Interviewer: The target is a YbaB/EbfC DNA-binding family protein from Nocardia: MSNPVMDEIEARARRALNRLRDLGDEMAKVRARESSEDGAVTVEVDGSGALRDLRFTSAVSRMSPGEFEQVVVSTAHRAAAEAMARMGALITEFNEESAAQT

The starting binder is a nanobody, numbered sequentially along its chain: EVQLVESGGGLVQPGGSLRLSCAASGRTSNVIIMGWYRQAPGKGRELVAGIDPLGSSTGYADSVKGRFTISRDNAKNTLYLQMNSLRPEDTAVYYCAFYVLPDPRSPSGLKSYWGQGTLVTVSS

In silico complex, binder last:
């Protein structure tokens, strides 16, 4: 014989797990893409800020090796900051949805 | 640590071709860009061609587009530069460079490794 109180607790737990899974799926899709001032270097990072892709144009041929390194690093930092902002927005939306369900 | 050794330079007449090779050894798993630079006498070192580790993105200096082709052979851990229709202006020491990022979350850790260079002389 089922216990109505326990069935309700199990249903709430299952819904919470599904929402967490959905949040995790959305976070796994986060990508941020930033380009240098002249478009010479483009960096893509994932939600953790880890480098996923690096592309460049012929404009990089006018850079010294040190300039190229600085442009890659600064562009990657901006991409990581954008990824962190996207991750924060997803968490905020999740928390607001949770509060709205009380 | 990455060690790079270039080869394939030499003397060639205008309009000729050369193929440069860059043999890499050591820890290459964190390489994010490989490239060829050149330095002519009295000038700074300039990027000639670059390629990502998967070969999906390439870039060329305007002065070499359509004449030079960068490629790699993952099985041999070797980077190539095919140079066709060579001009006297292409005369330079050519350097292979690997850019390594040990931790993708820490872009300030980017390091570059360089070979000793191979001389290409284009003269009639």
């Amino acid at each position: 014989m089922s216990n109505p109180v326990m069935d309700e607790i199990e249903a709430r737990a299952r819904r919470a797990l599904n929402r967490l899974r959905d949040l995790g799926d959305e976070m796994a899709k986060v990508r941020a893409r930033e380009s240098s001032e002249d478009g010479a270097v483009t960096v893509e990072v994932d939600g953790s800020g880890a480098l996923r892709d690096l592309r460049f144009t012929s404009a990089v041929s006018r850079m010294s090796p040190g300039e190229f390194e600085q442009v890659v690093v600064s562009t990657a930092h901006r991409a990581a900051a954008e990824a962190m902002a996207r991750m924060g927005a997803l968490i905020t939306e999740f928390n607001e949805e949770s509060a709205a369900q009380t | 640590e990455v060690q790079l050794v270039e080869s394939g330079g030499g003397l060639v007449q205008p309009g000729g071709s050369l193929r440069l090779s860059c043999a890499a050894s050591g820890r290459t798993s964190n390489v994010i860009i490989m490239g060829w630079y050149r330095q002519a006498p009295g000038k700074g070192r300039e990027l000639v061609a670059g390629i990502d580790p998967l070969g999906s993105s390439t870039g060329y200096a305007d002065s070499v587009k359509g004449r030079f082709t960068i490629s790699r052979d993952n099985a041999k851990n070797t980077l190539y530069l095919q140079m066709n229709s060579l001009r006297p202006e292409d005369t330079a020491v050519y350097y292979c460079a690997f850019y390594v990022l040990p931790d993708p979350r820490s872009p300030s850790g980017l390091k570059s490794y360089w070979g000793q260079g191979t001389l290409v002389t284009v003269s009639s």

Designer: Every structure and outcome here is computed rather than measured, with each effect judged by comparing how predicted interfaces score.

Interviewer: What happens with the binder swaps Ile51 to Arg in CDR2 and Leu101 to Ala in CDR3?

Designer: The design ranks worse and has no reliable pose. Ile51 only grazes target Phe56, while Leu101 rests against target Leu51. Added charge or lost hydrophobic bulk could be responsible.

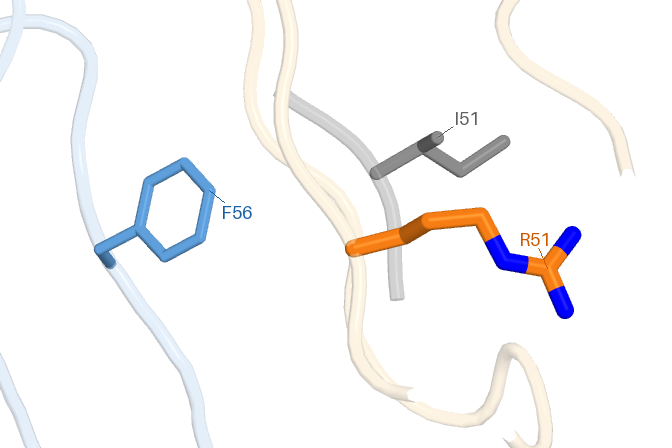
Ile51 to Arg near target Phe56, with the old side chain gray, the new orange and target residues blue. Only one of the repeated predictions is pictured each time, with dashes for its possible hydrogen bonds; the text follows the consensus of the predictions, so the two can differ.

Interviewer: And Tyr99 to Leu with Pro107 to Met, both in CDR3?

Designer: The modelled interaction gets weaker. Tyr99 covers target Phe68 and Glu69, and Pro107 meets target Val73, Ala76 and His77. The variant cannot be placed confidently, so its new contacts are unknown.

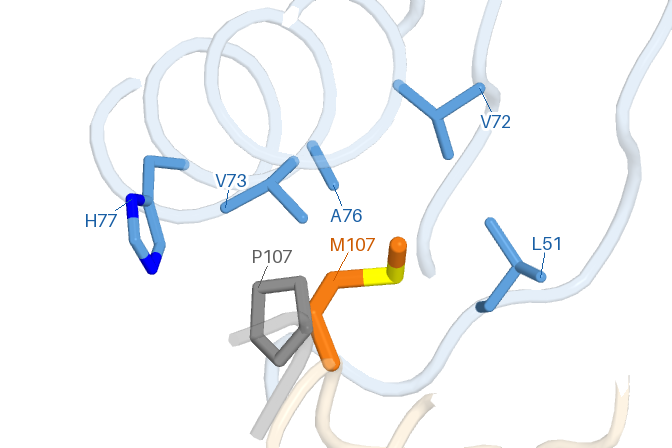
Pro107 to Met, overlaid on the earlier pose, near target Val73, Ala76 and His77.

Interviewer: What about Arg105 to Pro with Leu110 to Val in that loop?

Designer: It is inferior by the score, again without a dependable pose. Arg105 touches target Ala50, and Leu110 spans target Glu69, Val72 and Val73. Proline may constrain the loop, or valine may fall short.

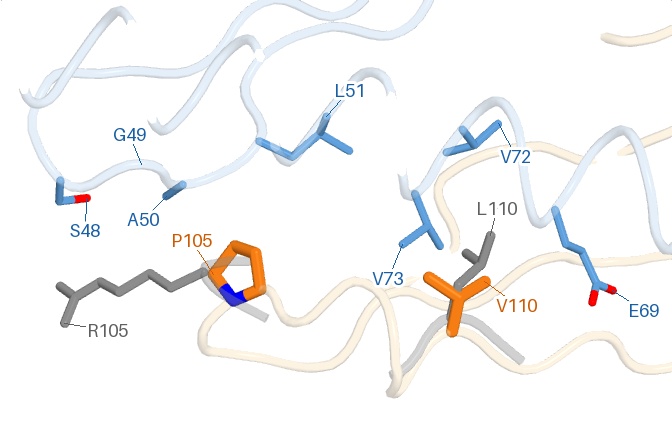
Arg105 to Pro and Leu110 to Val, overlaid on the earlier pose, near target Ala50 and Val73.

Interviewer: How does Asp52 to Ser fare in CDR2?

Designer: It ranks far better and becomes the template. Aspartate has no stable contact, whereas serine sits against target Leu54 and hydrogen-bonds to its backbone. The binder's own Leu54 gains target Leu51, though Ile33 loses target Phe56. A small, neutral hydroxyl probably suits this strand, which also carries the acidic Asp53.

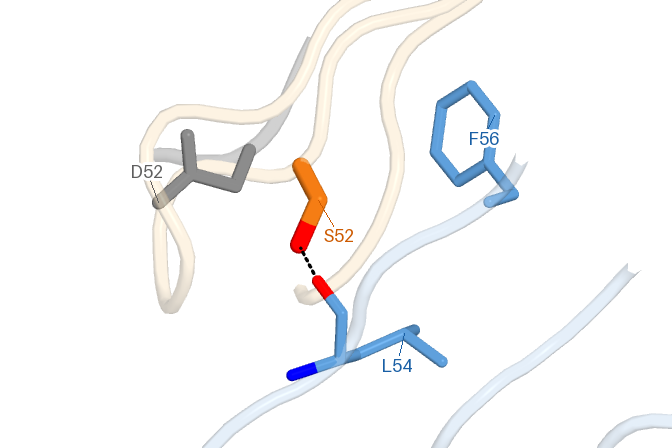
Asp52 to Ser beside target Leu54 and Phe56.

Interviewer: And Leu101 to Tyr alone?

Designer: The predicted interaction weakens. The residue trades target Leu51 for Ala76, suggesting that the larger ring fits less comfortably than leucine.

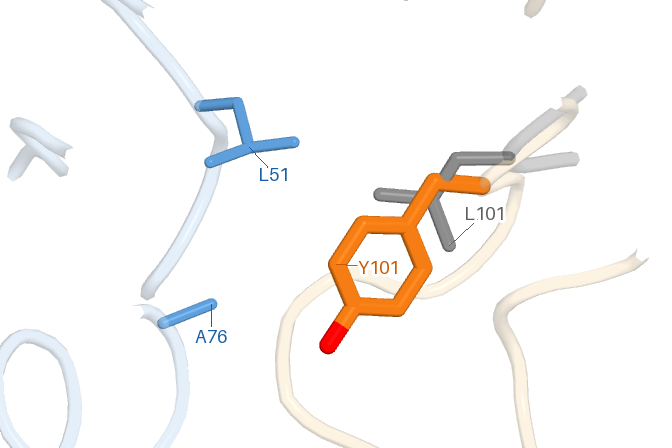
Leu101 to Tyr with target Leu51 and Ala76.

Interviewer: What comes of Ser52 to Gly with Gly59 to Tyr, in CDR2?

Designer: That ranks far worse, with no trustworthy pose. Glycine removes the hydroxyl facing target Leu54, and tyrosine adds bulk where Gly59 just brushes target Phe56. Either could matter.

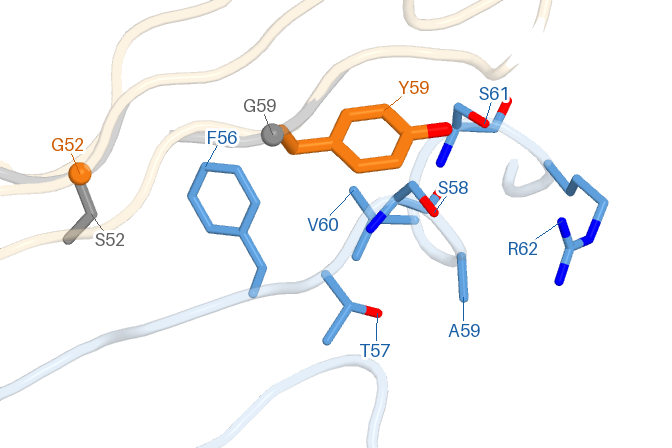
Ser52 to Gly and Gly59 to Tyr, overlaid on the earlier pose, near target Phe56 to Arg62.

Interviewer: And Ser52 to Glu?

Designer: The modelled interaction gets much weaker. Glutamate still touches target Leu54, but loses the backbone hydrogen bond and brings negative charge close to target Asp53, which likely repels it.

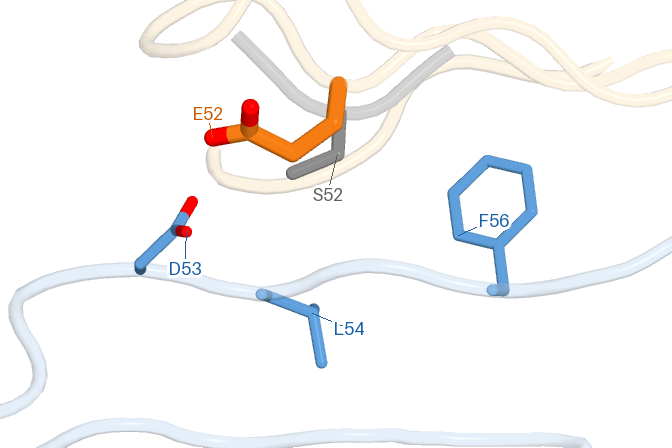
Ser52 to Glu beside target Asp53, Leu54 and Phe56.

Interviewer: What about Tyr99 to Arg with Pro104 to Ser, in CDR3?

Designer: By the score it is far inferior, and its placement is uncertain. The swaps remove the ring against target Phe68, and a proline that touches target Ala50 and forms a backbone-to-backbone hydrogen bond with Leu51. Serine could make that bond too, but may hold the loop less firmly.

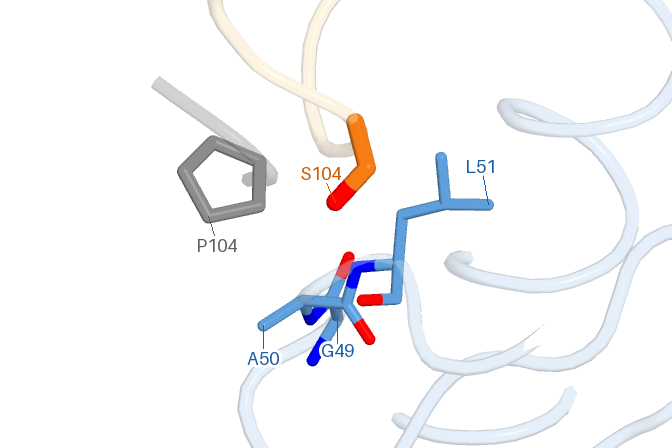
Pro104 to Ser, overlaid on the earlier pose, near target Gly49, Ala50 and Leu51.

Interviewer: How about Ile32 to Val in CDR1 with Lys111 to Tyr in CDR3?

Designer: This design ranks worse. Valine keeps isoleucine's contacts with target Leu51 and Leu54, and neither residue at 111 engages the target steadily, so the contacts don't explain the drop.

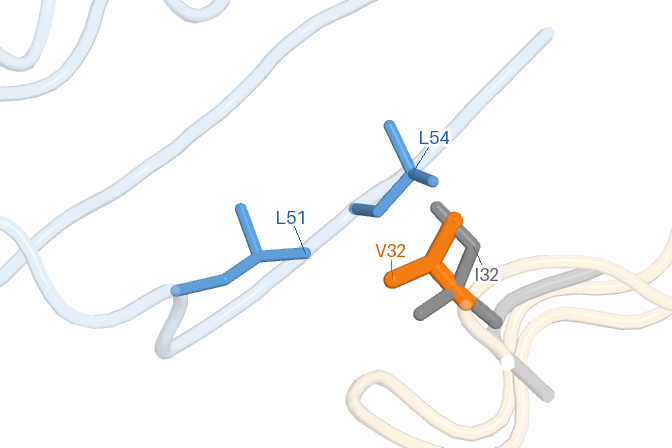
Ile32 to Val against target Leu51 and Leu54.

Interviewer: And Gly55 to Ser with Ser57 to Thr, in CDR2?

Designer: The modelled interaction gets stronger, and both swaps enter the template. Where glycine only skims the strand, Ser55 hydrogen-bonds to the backbone of target Leu54 and lies against Arg55. Binder Leu54 gains target Arg52 and Asp53, while position 57 eases away from Arg55. The new bond plausibly helps, but neither swap is isolated.

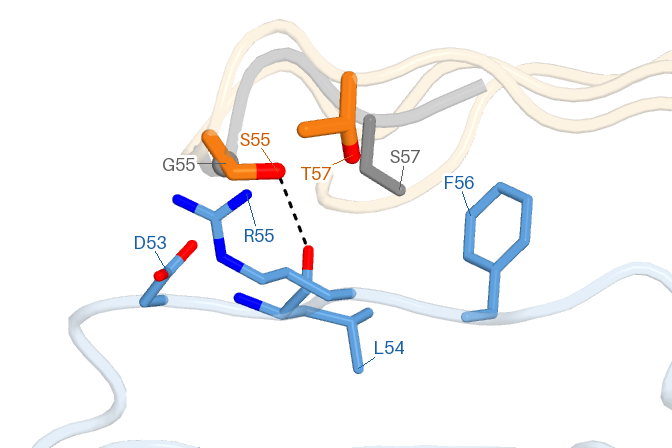
Gly55 to Ser and Ser57 to Thr along target Asp53 to Phe56.

Interviewer: What if Ile32 to Val is paired with Leu101 to Tyr?

Designer: It ranks far worse. Val32 keeps both target leucines, and Tyr101 retains target Leu51 while adding Val72. However, binder Leu54 loses target Arg52 and Pro107 loses target Val73, so the ring may be displacing its neighbors.

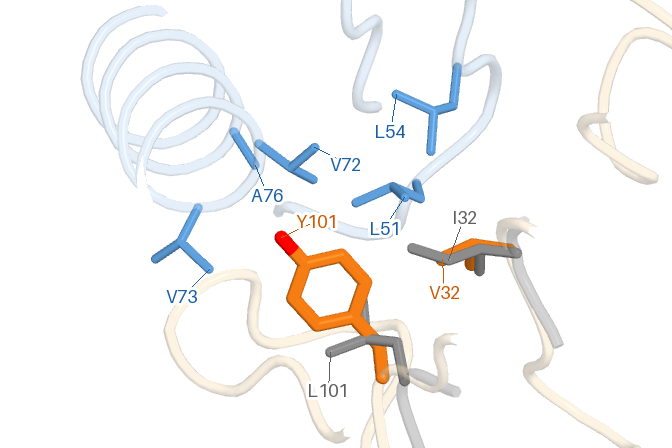
Ile32 to Val and Leu101 to Tyr near target Leu51, Leu54 and Val72.

Interviewer: And Ile33 to Val in CDR1 with Pro107 to Val in CDR3?

Designer: The pair is superior by the score and makes the new template. Position 33 keeps target Phe68 and exchanges Leu54 for Phe56. Val107 holds target Val73 and Ala76 but drops His77, and Pro104 loses some contact with target Leu51. Compact hydrophobic side chains may fit well here, though the contacts show no clear reason for the gain.

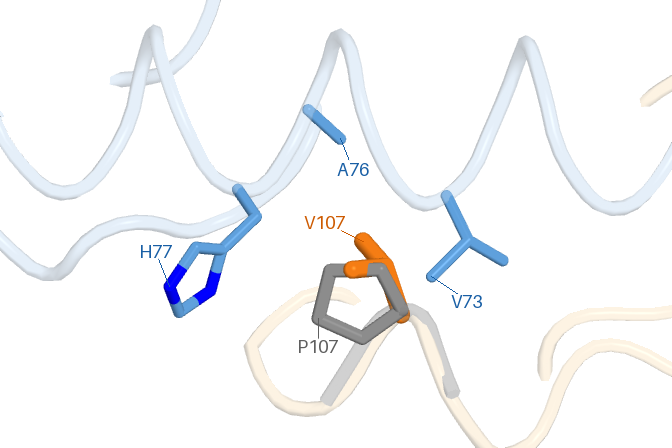
Pro107 to Val near target Val73, Ala76 and His77.

Interviewer: What does Leu101 to Tyr do with Ser108 to Pro, also in CDR3?

Designer: The predicted interaction becomes much weaker. Tyr101 touches target Leu51 and Ala76, while position 108 loses its faint contact with target Val73. Despite gains at Val33 and Thr57, Pro104 loses its backbone bond and Arg105 leaves target Ser48 and Ala50, suggesting a distorted loop.

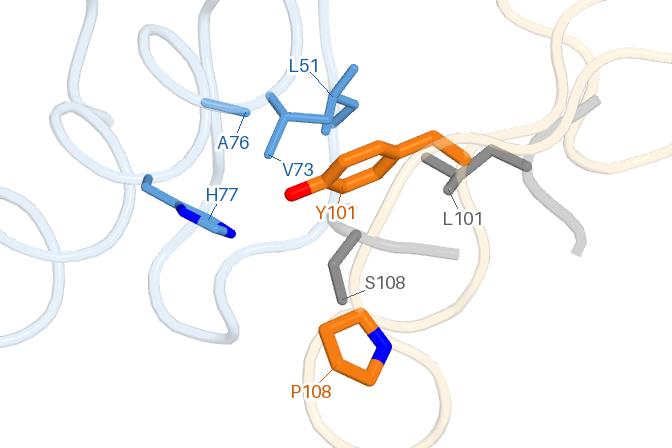
Leu101 to Tyr and Ser108 to Pro near target Leu51, Val73 and Ala76.

Interviewer: And Val33 to Trp with Leu110 to His?

Designer: That ranks worse. Tryptophan meets the same two target phenylalanines. Histidine adds a hydrogen bond to target Glu69 but gives up Val72, and framework Asp62 loses its bond to target Ser58. Crowding at 33 or poorer hydrophobic cover at 110 could explain it.

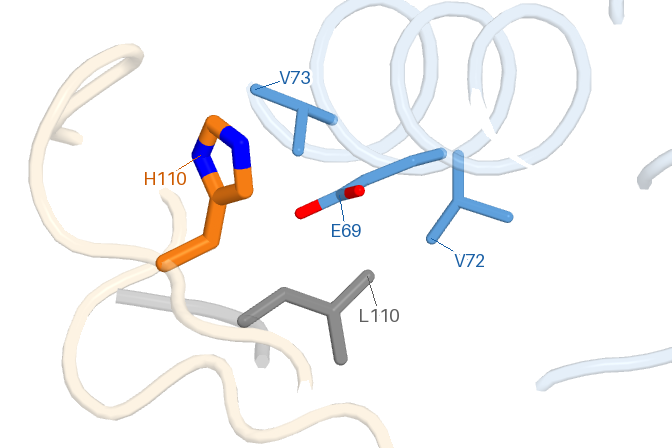
Leu110 to His against target Glu69, Val72 and Val73.

Interviewer: What about Ser106 to Gly in CDR3?

Designer: It is inferior to the template by the score. Neither residue makes a lasting target contact, so the cause is unclear, though glycine may loosen the loop.

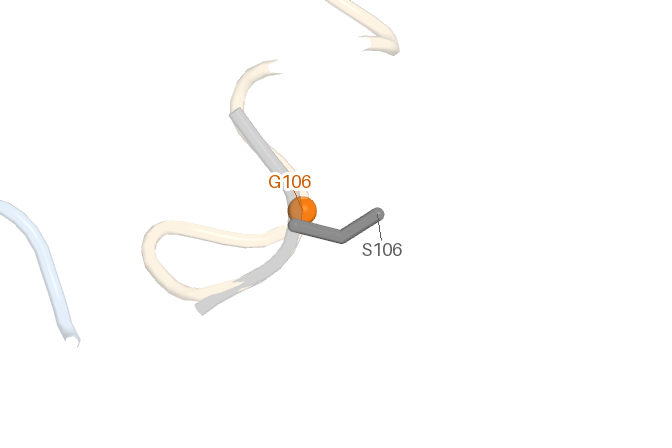
Ser106 to Gly, with no target residue close enough to draw.

Interviewer: And Ser52 to Lys with Ser55 to Gly?

Designer: The modelled interaction gets weaker. Lysine keeps the backbone bond to target Leu54 and adds a salt bridge with Asp53, but Gly55 loses serine's bond and packing. Hydrophobic contacts also shift at binder positions 32, 33 and 54, mostly as losses. The salt bridge apparently cannot compensate.

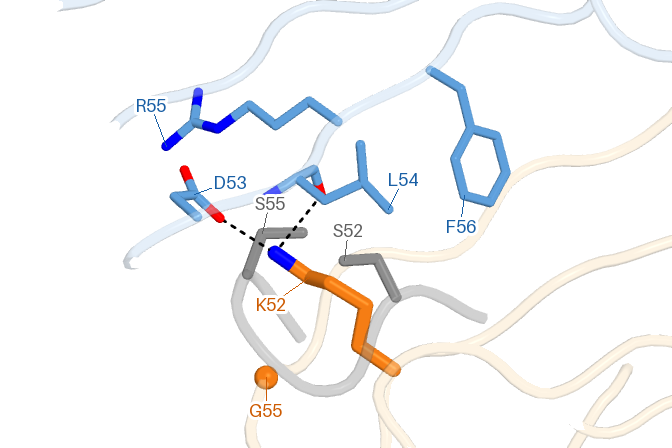
Ser52 to Lys and Ser55 to Gly along target Asp53 to Phe56.

Interviewer: How does Arg105 to Tyr do?

Designer: It ranks worse. Both side chains lie against target Ser48 and Ala50, so the contacts leave the preference for arginine unexplained.

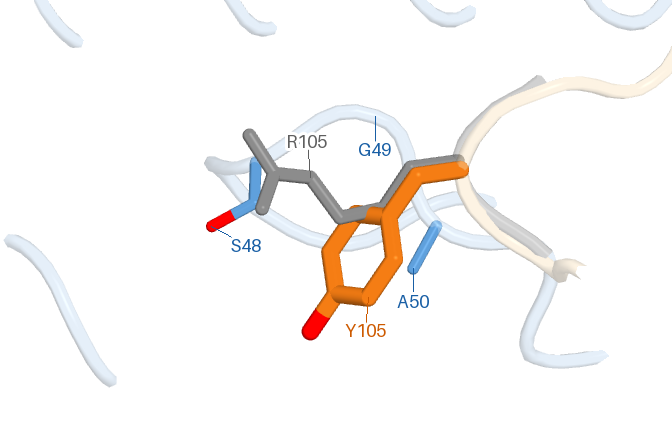
Arg105 to Tyr beside target Ser48, Gly49 and Ala50.

Interviewer: And binder Leu54 to Arg in CDR2 with Arg105 to His?

Designer: The score puts it below the template. Arg54 hydrogen-bonds to the backbone of target Leu51, but gives up leucine's packing against Leu51 and Asp53. His105 keeps arginine's contacts and adds a bond to target Ser48, while Val33 and Val107 each gain a target leucine. The lost packing may outweigh these gains.

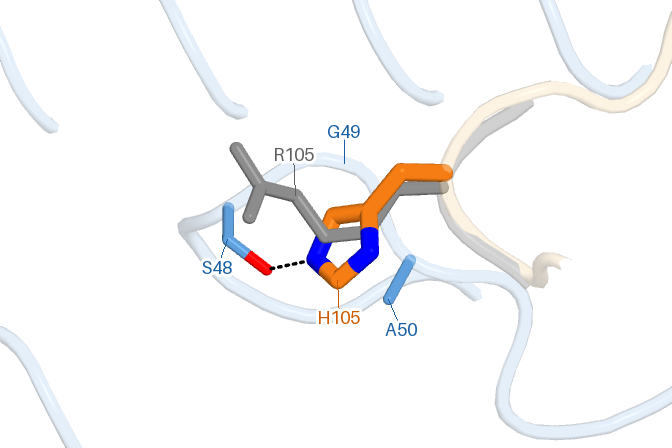
Arg105 to His beside target Ser48, Gly49 and Ala50.

Interviewer: What about Gly59 to Ala?

Designer: It ranks about level, so the template stays. The methyl group turns a glancing contact into packing against target Phe56 and Thr57, but Asp62 loses its bond to target Ser58. The effects may cancel.

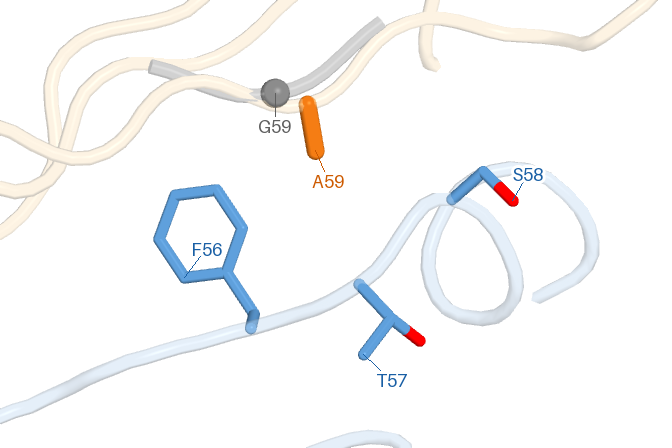
Gly59 to Ala near target Phe56, Thr57 and Ser58.

Interviewer: Which design is best overall?

Designer: The one carrying Ile33 to Val, Asp52 to Ser, Gly55 to Ser, Ser57 to Thr and Pro107 to Val. It ranks far better than the start, and its interface is predicted confidently: EVQLVESGGGLVQPGGSLRLSCAASGRTSNVIVMGWYRQAPGKGRELVAGISPLSSTTGYADSVKGRFTISRDNAKNTLYLQMNSLRPEDTAVYYCAFYVLPDPRSVSGLKSYWGQGTLVTVSS

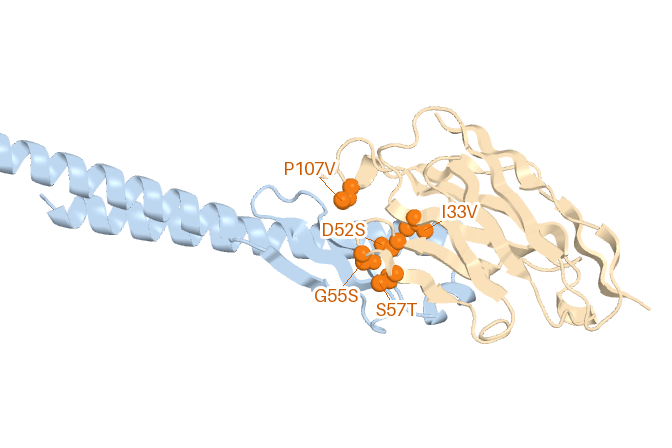
The whole final complex, with the target pale blue, the binder pale orange and side chains changed from the start as orange spheres.

Interviewer: What does this target want from a binder?

Designer: The predictions favor small hydroxyl side chains at binder positions 52 and 55, bonding to the backbone of target Leu54, with the clearest evidence at 52. They also favor moderately sized hydrophobic residues: Ile32, Leu54 and Leu101 around target Leu51, Val33 against the target's phenylalanines, and Val107 and Leu110 on the helix bearing Val73.

Tyr99 covers target Phe68, Pro104 and Arg105 hold the loop around target Ala50, and the framework meets target Val60, Ser61 and Pro65, although several of these roles are never isolated. The predictions disfavor acids at 52, tyrosine at 101 or 105, and glycine at 106. Designs that gain polar bonds while shedding hydrophobic packing also tend to rank worse.